Nanobody Variants Against the Ribosomal Silencing Factor RsfS

The target is the ribosomal silencing factor RsfS from Actinomycetota.

Target sequence: MKSQWIELALQAINDKLGEETSVVDVGDVIGITDHFVITCGRNTRQVRAIVEEIEDAIKKGTGPSPRRIEGLTDFKWVLMDYGDFVVHVFDLKEHEHYQLDKLWSDAPTEKIV

Starting nanobody, numbered sequentially along the chain: EVQLVESGGGLVQPGGSLRLSCAASGFNFQVYPMSWVRQAPGKGLEWVATIIDMLNIEDYVDSVKGRFTISRDNAKKSLYLQMNSLRAEDTAVYYCARSVGRDITRMYRGQGTLVTVSS

The two are predicted to dock like this:
Amino acid sequence: MKSQWIELALQAINDKLGEETSVVDVGDVIGITDHFVITCGRNTRQVRAIVEEIEDAIKKGTGPSPRRIEGLTDFKWVLMDYGDFVVHVFDLKEHEHYQLDKLWSDAPTEKIV
Amino acid sequence: EVQLVESGGGLVQPGGSLRLSCAASGFNFQVYPMSWVRQAPGKGLEWVATIIDMLNIEDYVDSVKGRFTISRDNAKKSLYLQMNSLRAEDTAVYYCARSVGRDITRMYRGQGTLVTVSS
Repeated sequence: MKSQWIELALQAINDKLGEETSVVDVGDVIGITDHFVITCGRNTRQVRAIVEEIEDAIKKGTGPSPRRIEGLTDFKWVLMDYGDFVVHVFDLKEHEHYQLDKLWSDAPTEKIV
Repeated sequence: EVQLVESGGGLVQPGGSLRLSCAASGFNFQVYPMSWVRQAPGKGLEWVATIIDMLNIEDYVDSVKGRFTISRDNAKKSLYLQMNSLRAEDTAVYYCARSVGRDITRMYRGQGTLVTVSS
């Protein structure tokens, strides 16, 4: 089952016009972390806006702070580690480089429109 | 404390193979991208490969494609680099790194393991 904080993150992503958003259920493979949330901003400025809105939305919902955030120096790929779930926010260039529009995994994946 | 400890380096002939290992501790290993970077004698650092296995991402520098394979074992908190068809230009200190992306200046790296490819 998805964490209640994921729903706040998804709303924040939508509010900041994040694209190519997916939720990957990794709980059967990892066990400690249940979900990856993956999204894309069109440029590094939008990546920053998405990241800040996610953190603010979860904080306002009385949720946790991230245990660690990586990628804040250039906002090309930001990893937000919440423990139970991890958020990946890519800019357009990194999204295209990794061909994330063709992303699939062994884990169940829900695409968010 | 984050620790990354590389091993498996050594002397090998051109055309030979080595498998490097990296033992990780002090962080939730399985959720982070992991990379190998290398530094040839007298040269700067070069990114070699990155893996996020849950996203099916494996990315390699062009010079090692088809010869090197990055892999990880999340239960053992270990990262690996299988190096085949080794060439003299692969001689370097190889570092295990925790990173997001290919910007090697912002990576956490271990102490490194030396690979020498020489007749």

All structures and outcomes here are computed predictions, not measurements.

What happens with Tyr32Phe, in the nanobody's CDR1?

Prediction: The variant comes out far behind the starting design. Tyr32 lies against the target's Arg68, Leu79 and Asp81 and hydrogen-bonds to Asp81, whereas Phe32 yields no reliable model of the complex. Phenylalanine keeps the ring and lacks only the hydroxyl, which suggests that this hydrogen bond matters.

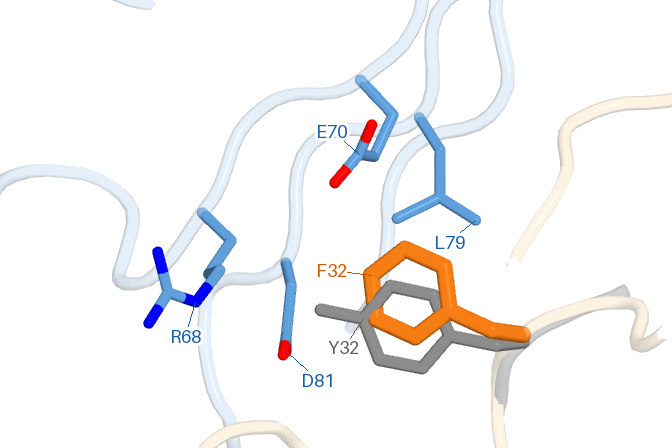
Tyr32Phe near target Arg68, Glu70, Leu79 and Asp81, with the old side chain gray, the new one orange and the target's residues blue. Throughout, dashed lines are the polar contacts of just the one model drawn; a bond that most other predictions lack is treated as absent in the text.

How does Gly101Phe, in CDR3, fare?

Prediction: The predicted effect is strongly negative. Gly101 only grazes the target's Trp77 and Tyr98, and with phenylalanine the nanobody cannot be placed with confidence. There may be no room for a ring, or the loop may need glycine's flexibility.

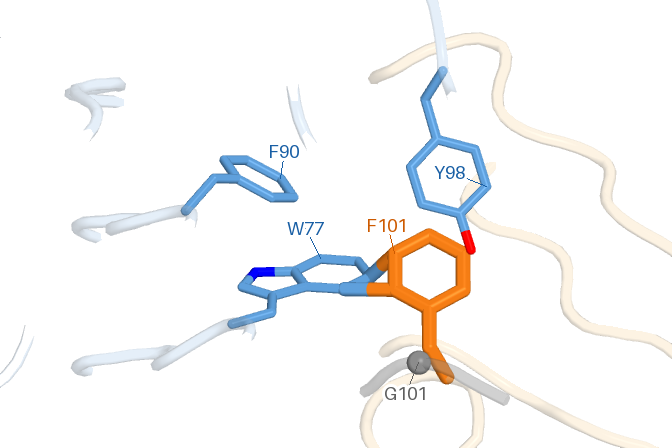
Gly101Phe with target Trp77, Phe90 and Tyr98.

What about Asp59Glu, in CDR2?

Prediction: This change is expected to reduce affinity greatly. Asp59 hydrogen-bonds to target His97 and rests against it and Tyr98. Glutamate keeps the charge, yet the binding mode becomes uncertain, perhaps because one extra methylene carries the carboxylate past its partner.

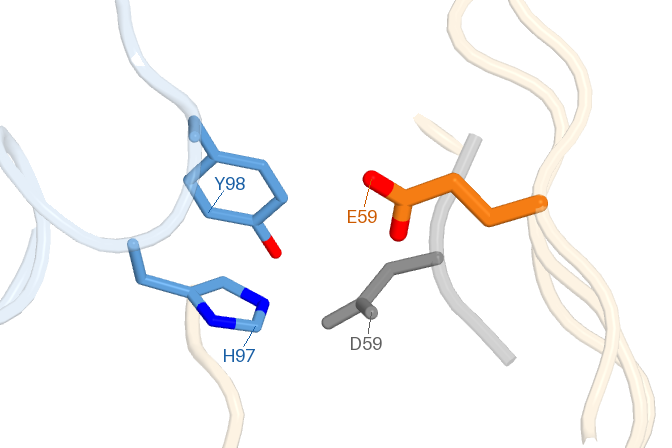
Asp59Glu beside target His97 and Tyr98.

Staying in CDR2, what does Ile57Phe do?

Prediction: The variant is predicted to bind far more weakly. Ile57 packs against target Tyr98, while Phe57 gives no dependable complex. Both residues are hydrophobic, so the likely difficulty is shape, with a flat ring replacing a compact, branched chain.

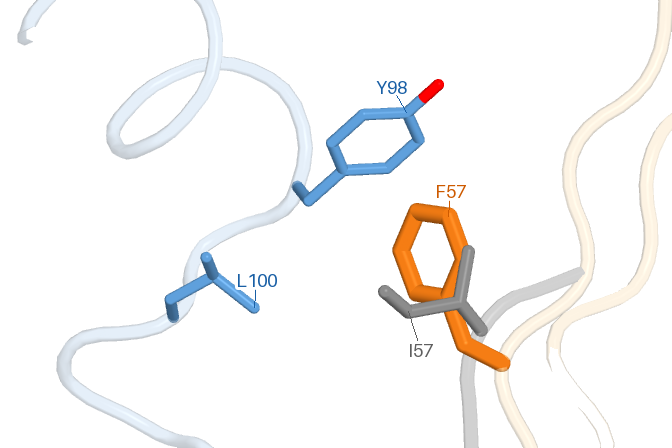
Ile57Phe, laid onto the earlier design's pose, with target Tyr98 and Leu100.

Where does Arg106Asn, in CDR3, leave the design?

Prediction: It comes out ahead, and this variant becomes the current lead. Arg106 touches and hydrogen-bonds to target Thr73. Asn106 only brushes target Glu70 and Thr73, and the nanobody's Leu55 loses contact with target Leu103. These contacts do not explain the gain, though shedding a long, flexible, charged side chain may help.

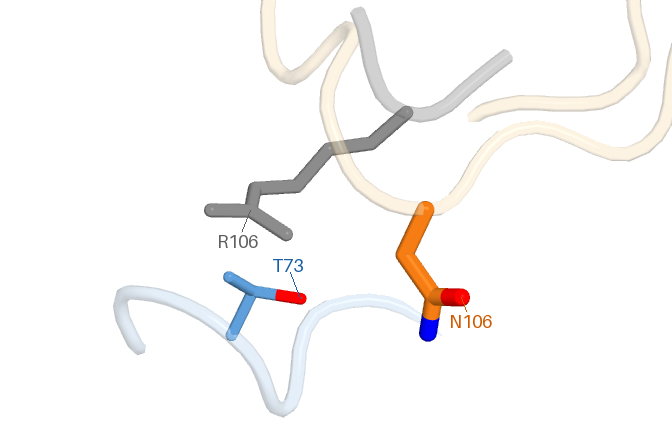
Arg106Asn next to target Thr73.

With Asn106 carried forward, what follows from Val100Phe in CDR3?

Prediction: The variant falls far behind the current lead. Val100 sits against the target's Glu70, Trp77 and Leu79, and phenylalanine leaves no trustworthy arrangement of the two proteins. A site that suits valine may be too tight for a ring.

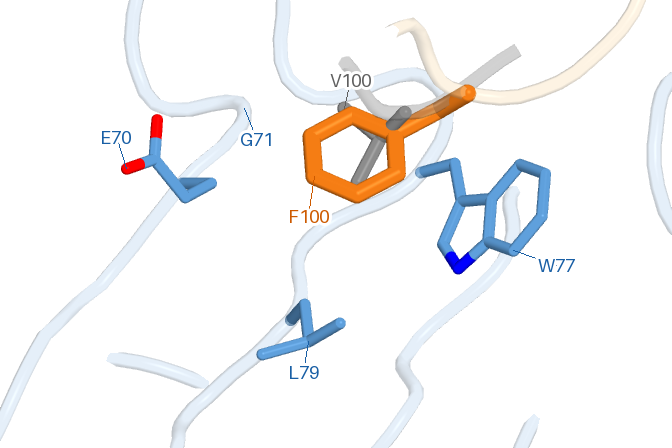
Val100Phe among target Glu70, Gly71, Trp77 and Leu79.

How does CDR1 respond to Pro33Phe?

Prediction: Much weaker binding is predicted. Pro33 contacts target Trp77 and Leu79, while the Phe33 variant has no well-defined placement. Proline offers a small nonpolar surface and restrains the backbone, and losing either property could be responsible.

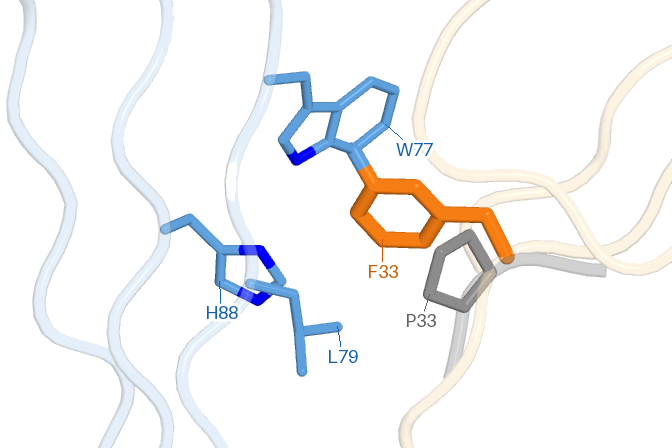
Pro33Phe with target Trp77, Leu79 and His88.

What is the effect of Leu55Trp, in CDR2?

Prediction: The predicted effect is negative. In the current lead, Leu55 meets target Phe36, Ile38 and His88. Tryptophan keeps these and adds Trp77, Phe90, Leu100 and Leu103. Meanwhile, the nanobody's Ile52 gains target Tyr98, and its Met54 loses target Ile30. The bulky ring may be accommodated at some cost to its neighbors, so wider contact need not mean a better fit.

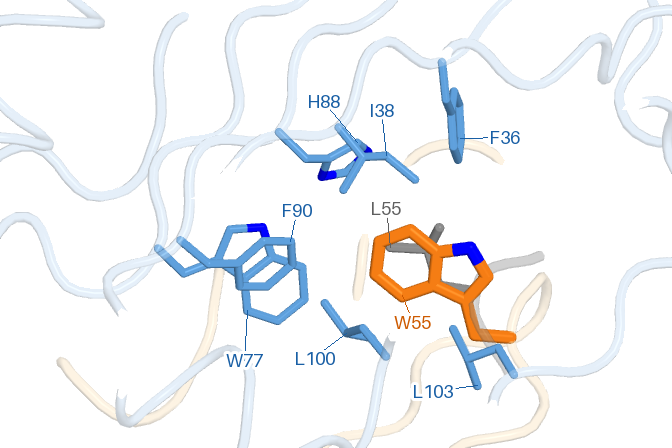
Leu55Trp among target Phe36, Ile38, Trp77, His88, Phe90, Leu100 and Leu103.

Back in CDR3, what does Val100Tyr bring?

Prediction: Affinity is expected to drop sharply. Valine's packing against target Glu70, Trp77 and Leu79 gives way to an unreliable model. Tyrosine fares like phenylalanine despite its hydroxyl, which supports the idea that space is limited here.

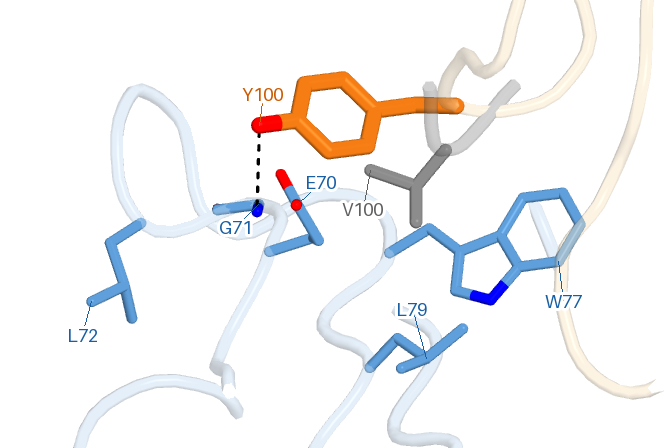
Val100Tyr with target Glu70, Gly71, Leu72, Trp77 and Leu79.

Suppose the step is Ile57Trp, in CDR2. What then?

Prediction: It comes out far behind the current lead. Isoleucine rests on target Tyr98, but with tryptophan no convincing complex emerges. As with phenylalanine, a larger hydrophobic surface seems to be no substitute for isoleucine's shape.

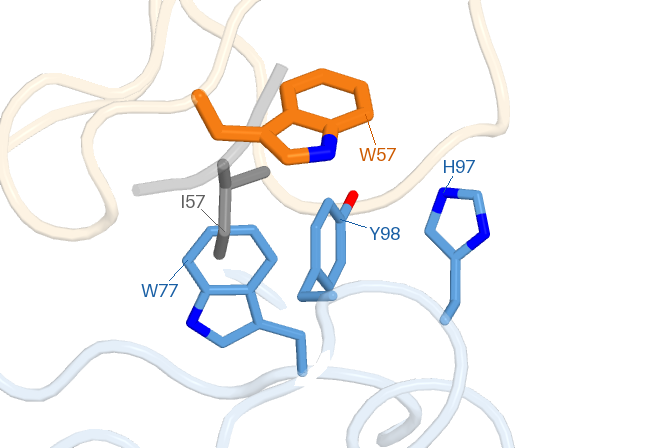
Ile57Trp near target Trp77, His97 and Tyr98.

And Ile57Asp, at the same position?

Prediction: The predicted effect is again strongly negative. Where isoleucine contacts target Tyr98, aspartate leaves the docking in doubt. Bulk cannot be the whole story, since aspartate is small. Together, the substitutions suggest that this position needs both moderate size and nonpolar character.

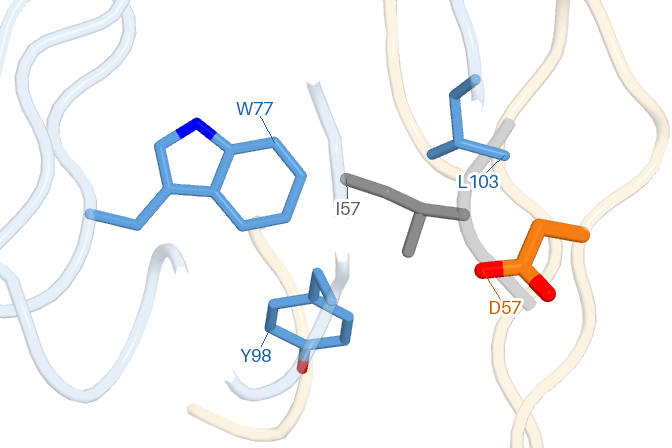
Ile57Asp near target Trp77, Tyr98 and Leu103.

How does Gly101Met, in CDR3, compare with the current lead?

Prediction: It is predicted to bind much more weakly. Glycine lies just within reach of target Trp77 and Tyr98, and methionine gives no credible bound position. A flexible side chain does no better than a ring, so this spot may tolerate little beyond the backbone.

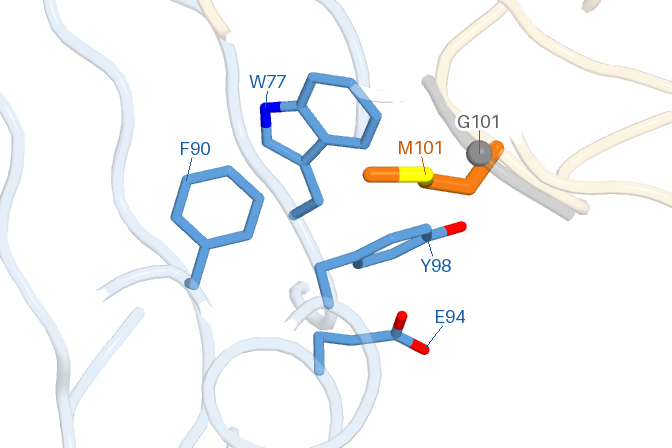
Gly101Met with target Trp77, Phe90, Glu94 and Tyr98.

What does Val31Ile do in CDR1?

Prediction: The two designs come out about level, and the current lead stays. Val31 touches target Ile30, Thr33, Phe36 and Val86. Isoleucine trades Phe36 for Asp81 and keeps the rest. This largely nonpolar patch appears to accept an extra carbon without rewarding it.

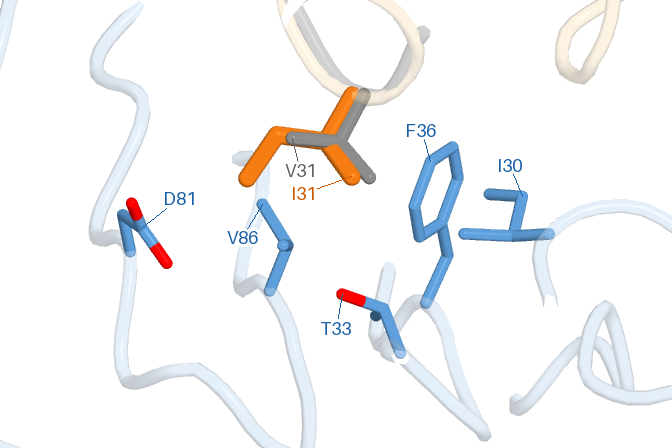
Val31Ile among target Ile30, Thr33, Phe36, Asp81 and Val86.

What should we expect from Val100Lys, in CDR3?

Prediction: The predicted effect is roughly neutral, and the change is not kept. The nanobody adopts a different pose, however, with Lys100 against target Asp28 and Gly31 instead of valine's partners Glu70, Trp77 and Leu79. The tie therefore compares two binding modes and is no evidence that lysine fits where valine sits.

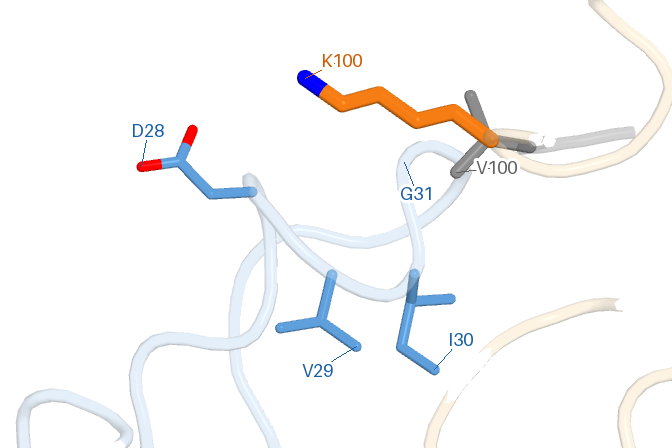
Val100Lys, with the old binder laid onto the new pose, near target Asp28, Val29, Ile30 and Gly31.

Returning to CDR1, how does Val31Asp turn out?

Prediction: It is expected to reduce affinity severely. Valine nestles among target Ile30, Thr33, Phe36 and Val86, whereas the aspartate variant cannot be modelled reliably. Since isoleucine is tolerated, the probable cause is the cost of burying a charge against nonpolar side chains.

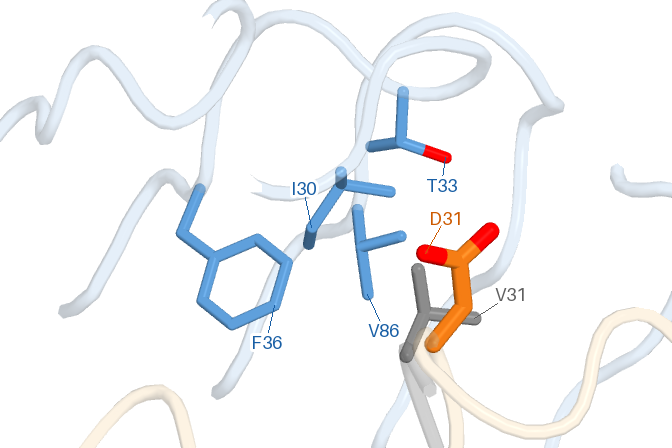
Val31Asp, laid onto the earlier design's pose, with target Ile30, Thr33, Phe36 and Val86.

One residue along, what comes of Tyr32Arg?

Prediction: The variant lands far behind. In the current lead, Tyr32 contacts target Leu79 and hydrogen-bonds to Asp81. Arginine could in principle pair with that aspartate, yet no clear binding mode results. It lacks the aromatic ring, and nearby target Arg68 may repel it. Taken with Tyr32Phe, this points to a need for both ring and hydroxyl.

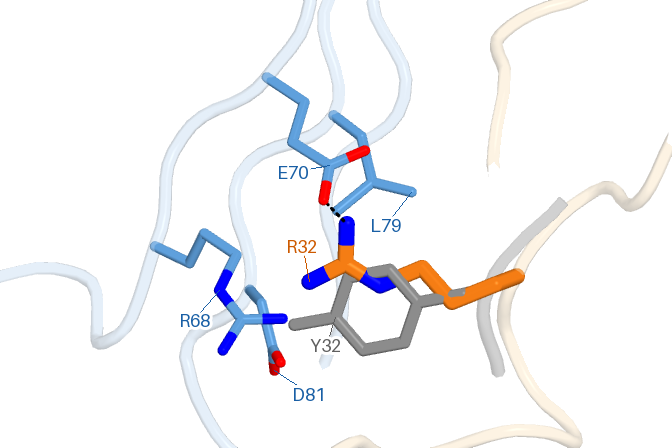
Tyr32Arg beside target Arg68, Glu70, Leu79 and Asp81.

What happens with Gln30Ala, also in CDR1?

Prediction: The variant is predicted to bind more tightly and becomes the current lead. The nanobody's Gln30 leans on the target's Ile30 and hydrogen-bonds to its backbone. Alanine keeps the contact without the bond. The contacts alone do not account for the gain, but that bond may not repay the cost of ordering and desolvating glutamine.

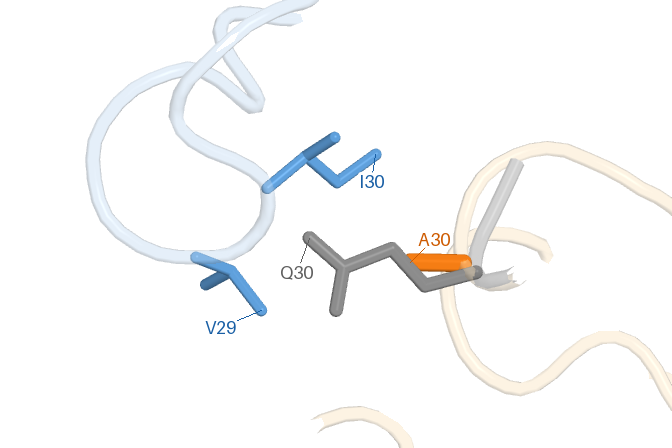
Gln30Ala next to target Val29 and Ile30.

The best design overall carries Gln30Ala + Arg106Asn. It comes out far ahead of the start in the prediction, with a confidently modelled interface.

Final sequence: EVQLVESGGGLVQPGGSLRLSCAASGFNFAVYPMSWVRQAPGKGLEWVATIIDMLNIEDYVDSVKGRFTISRDNAKKSLYLQMNSLRAEDTAVYYCARSVGRDITNMYRGQGTLVTVSS

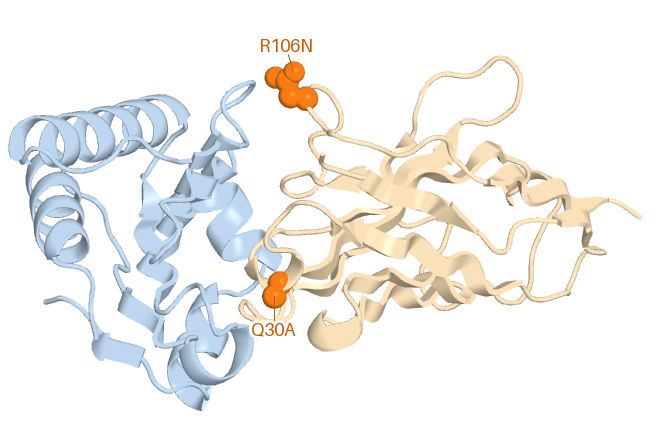
The whole final complex, with the target pale blue, the nanobody pale orange and the side chains that differ from the start as orange spheres.

So what does RsfS want from a binder? The predictions favor modestly sized nonpolar side chains against its hydrophobic strands. The nanobody's Pro33 and Val100 cover target Trp77 and Leu79, while its Val31, Ile52, Met54 and Leu55 gather around target Phe36. Its Ile57 reaches target Trp77, Tyr98 and Leu100. Nanobody position 31 accepts valine or isoleucine, and position 101 does best as glycine among the residues tried.

Around that core, the predictions favor precisely placed polar groups, with the nanobody's Tyr32 bonded to target Asp81 and its Asp59 to target His97. Even close chemical relatives fare far worse at these two positions. The final model also has salt bridges from nanobody Arg98 and Arg102 to target Glu70 and Glu94 respectively, although no step tests them. At nanobody positions 30 and 106, shorter side chains are preferred: Ala30 rests on target Ile30, and in the final model Asn106 hydrogen-bonds to target Thr73.

What the predictions disfavor in the nanobody is aromatic bulk at positions 33, 55, 57 and 100, a large side chain at 101, and a negative charge at 31 or 57. On this surface, they favor a close fit over added contact.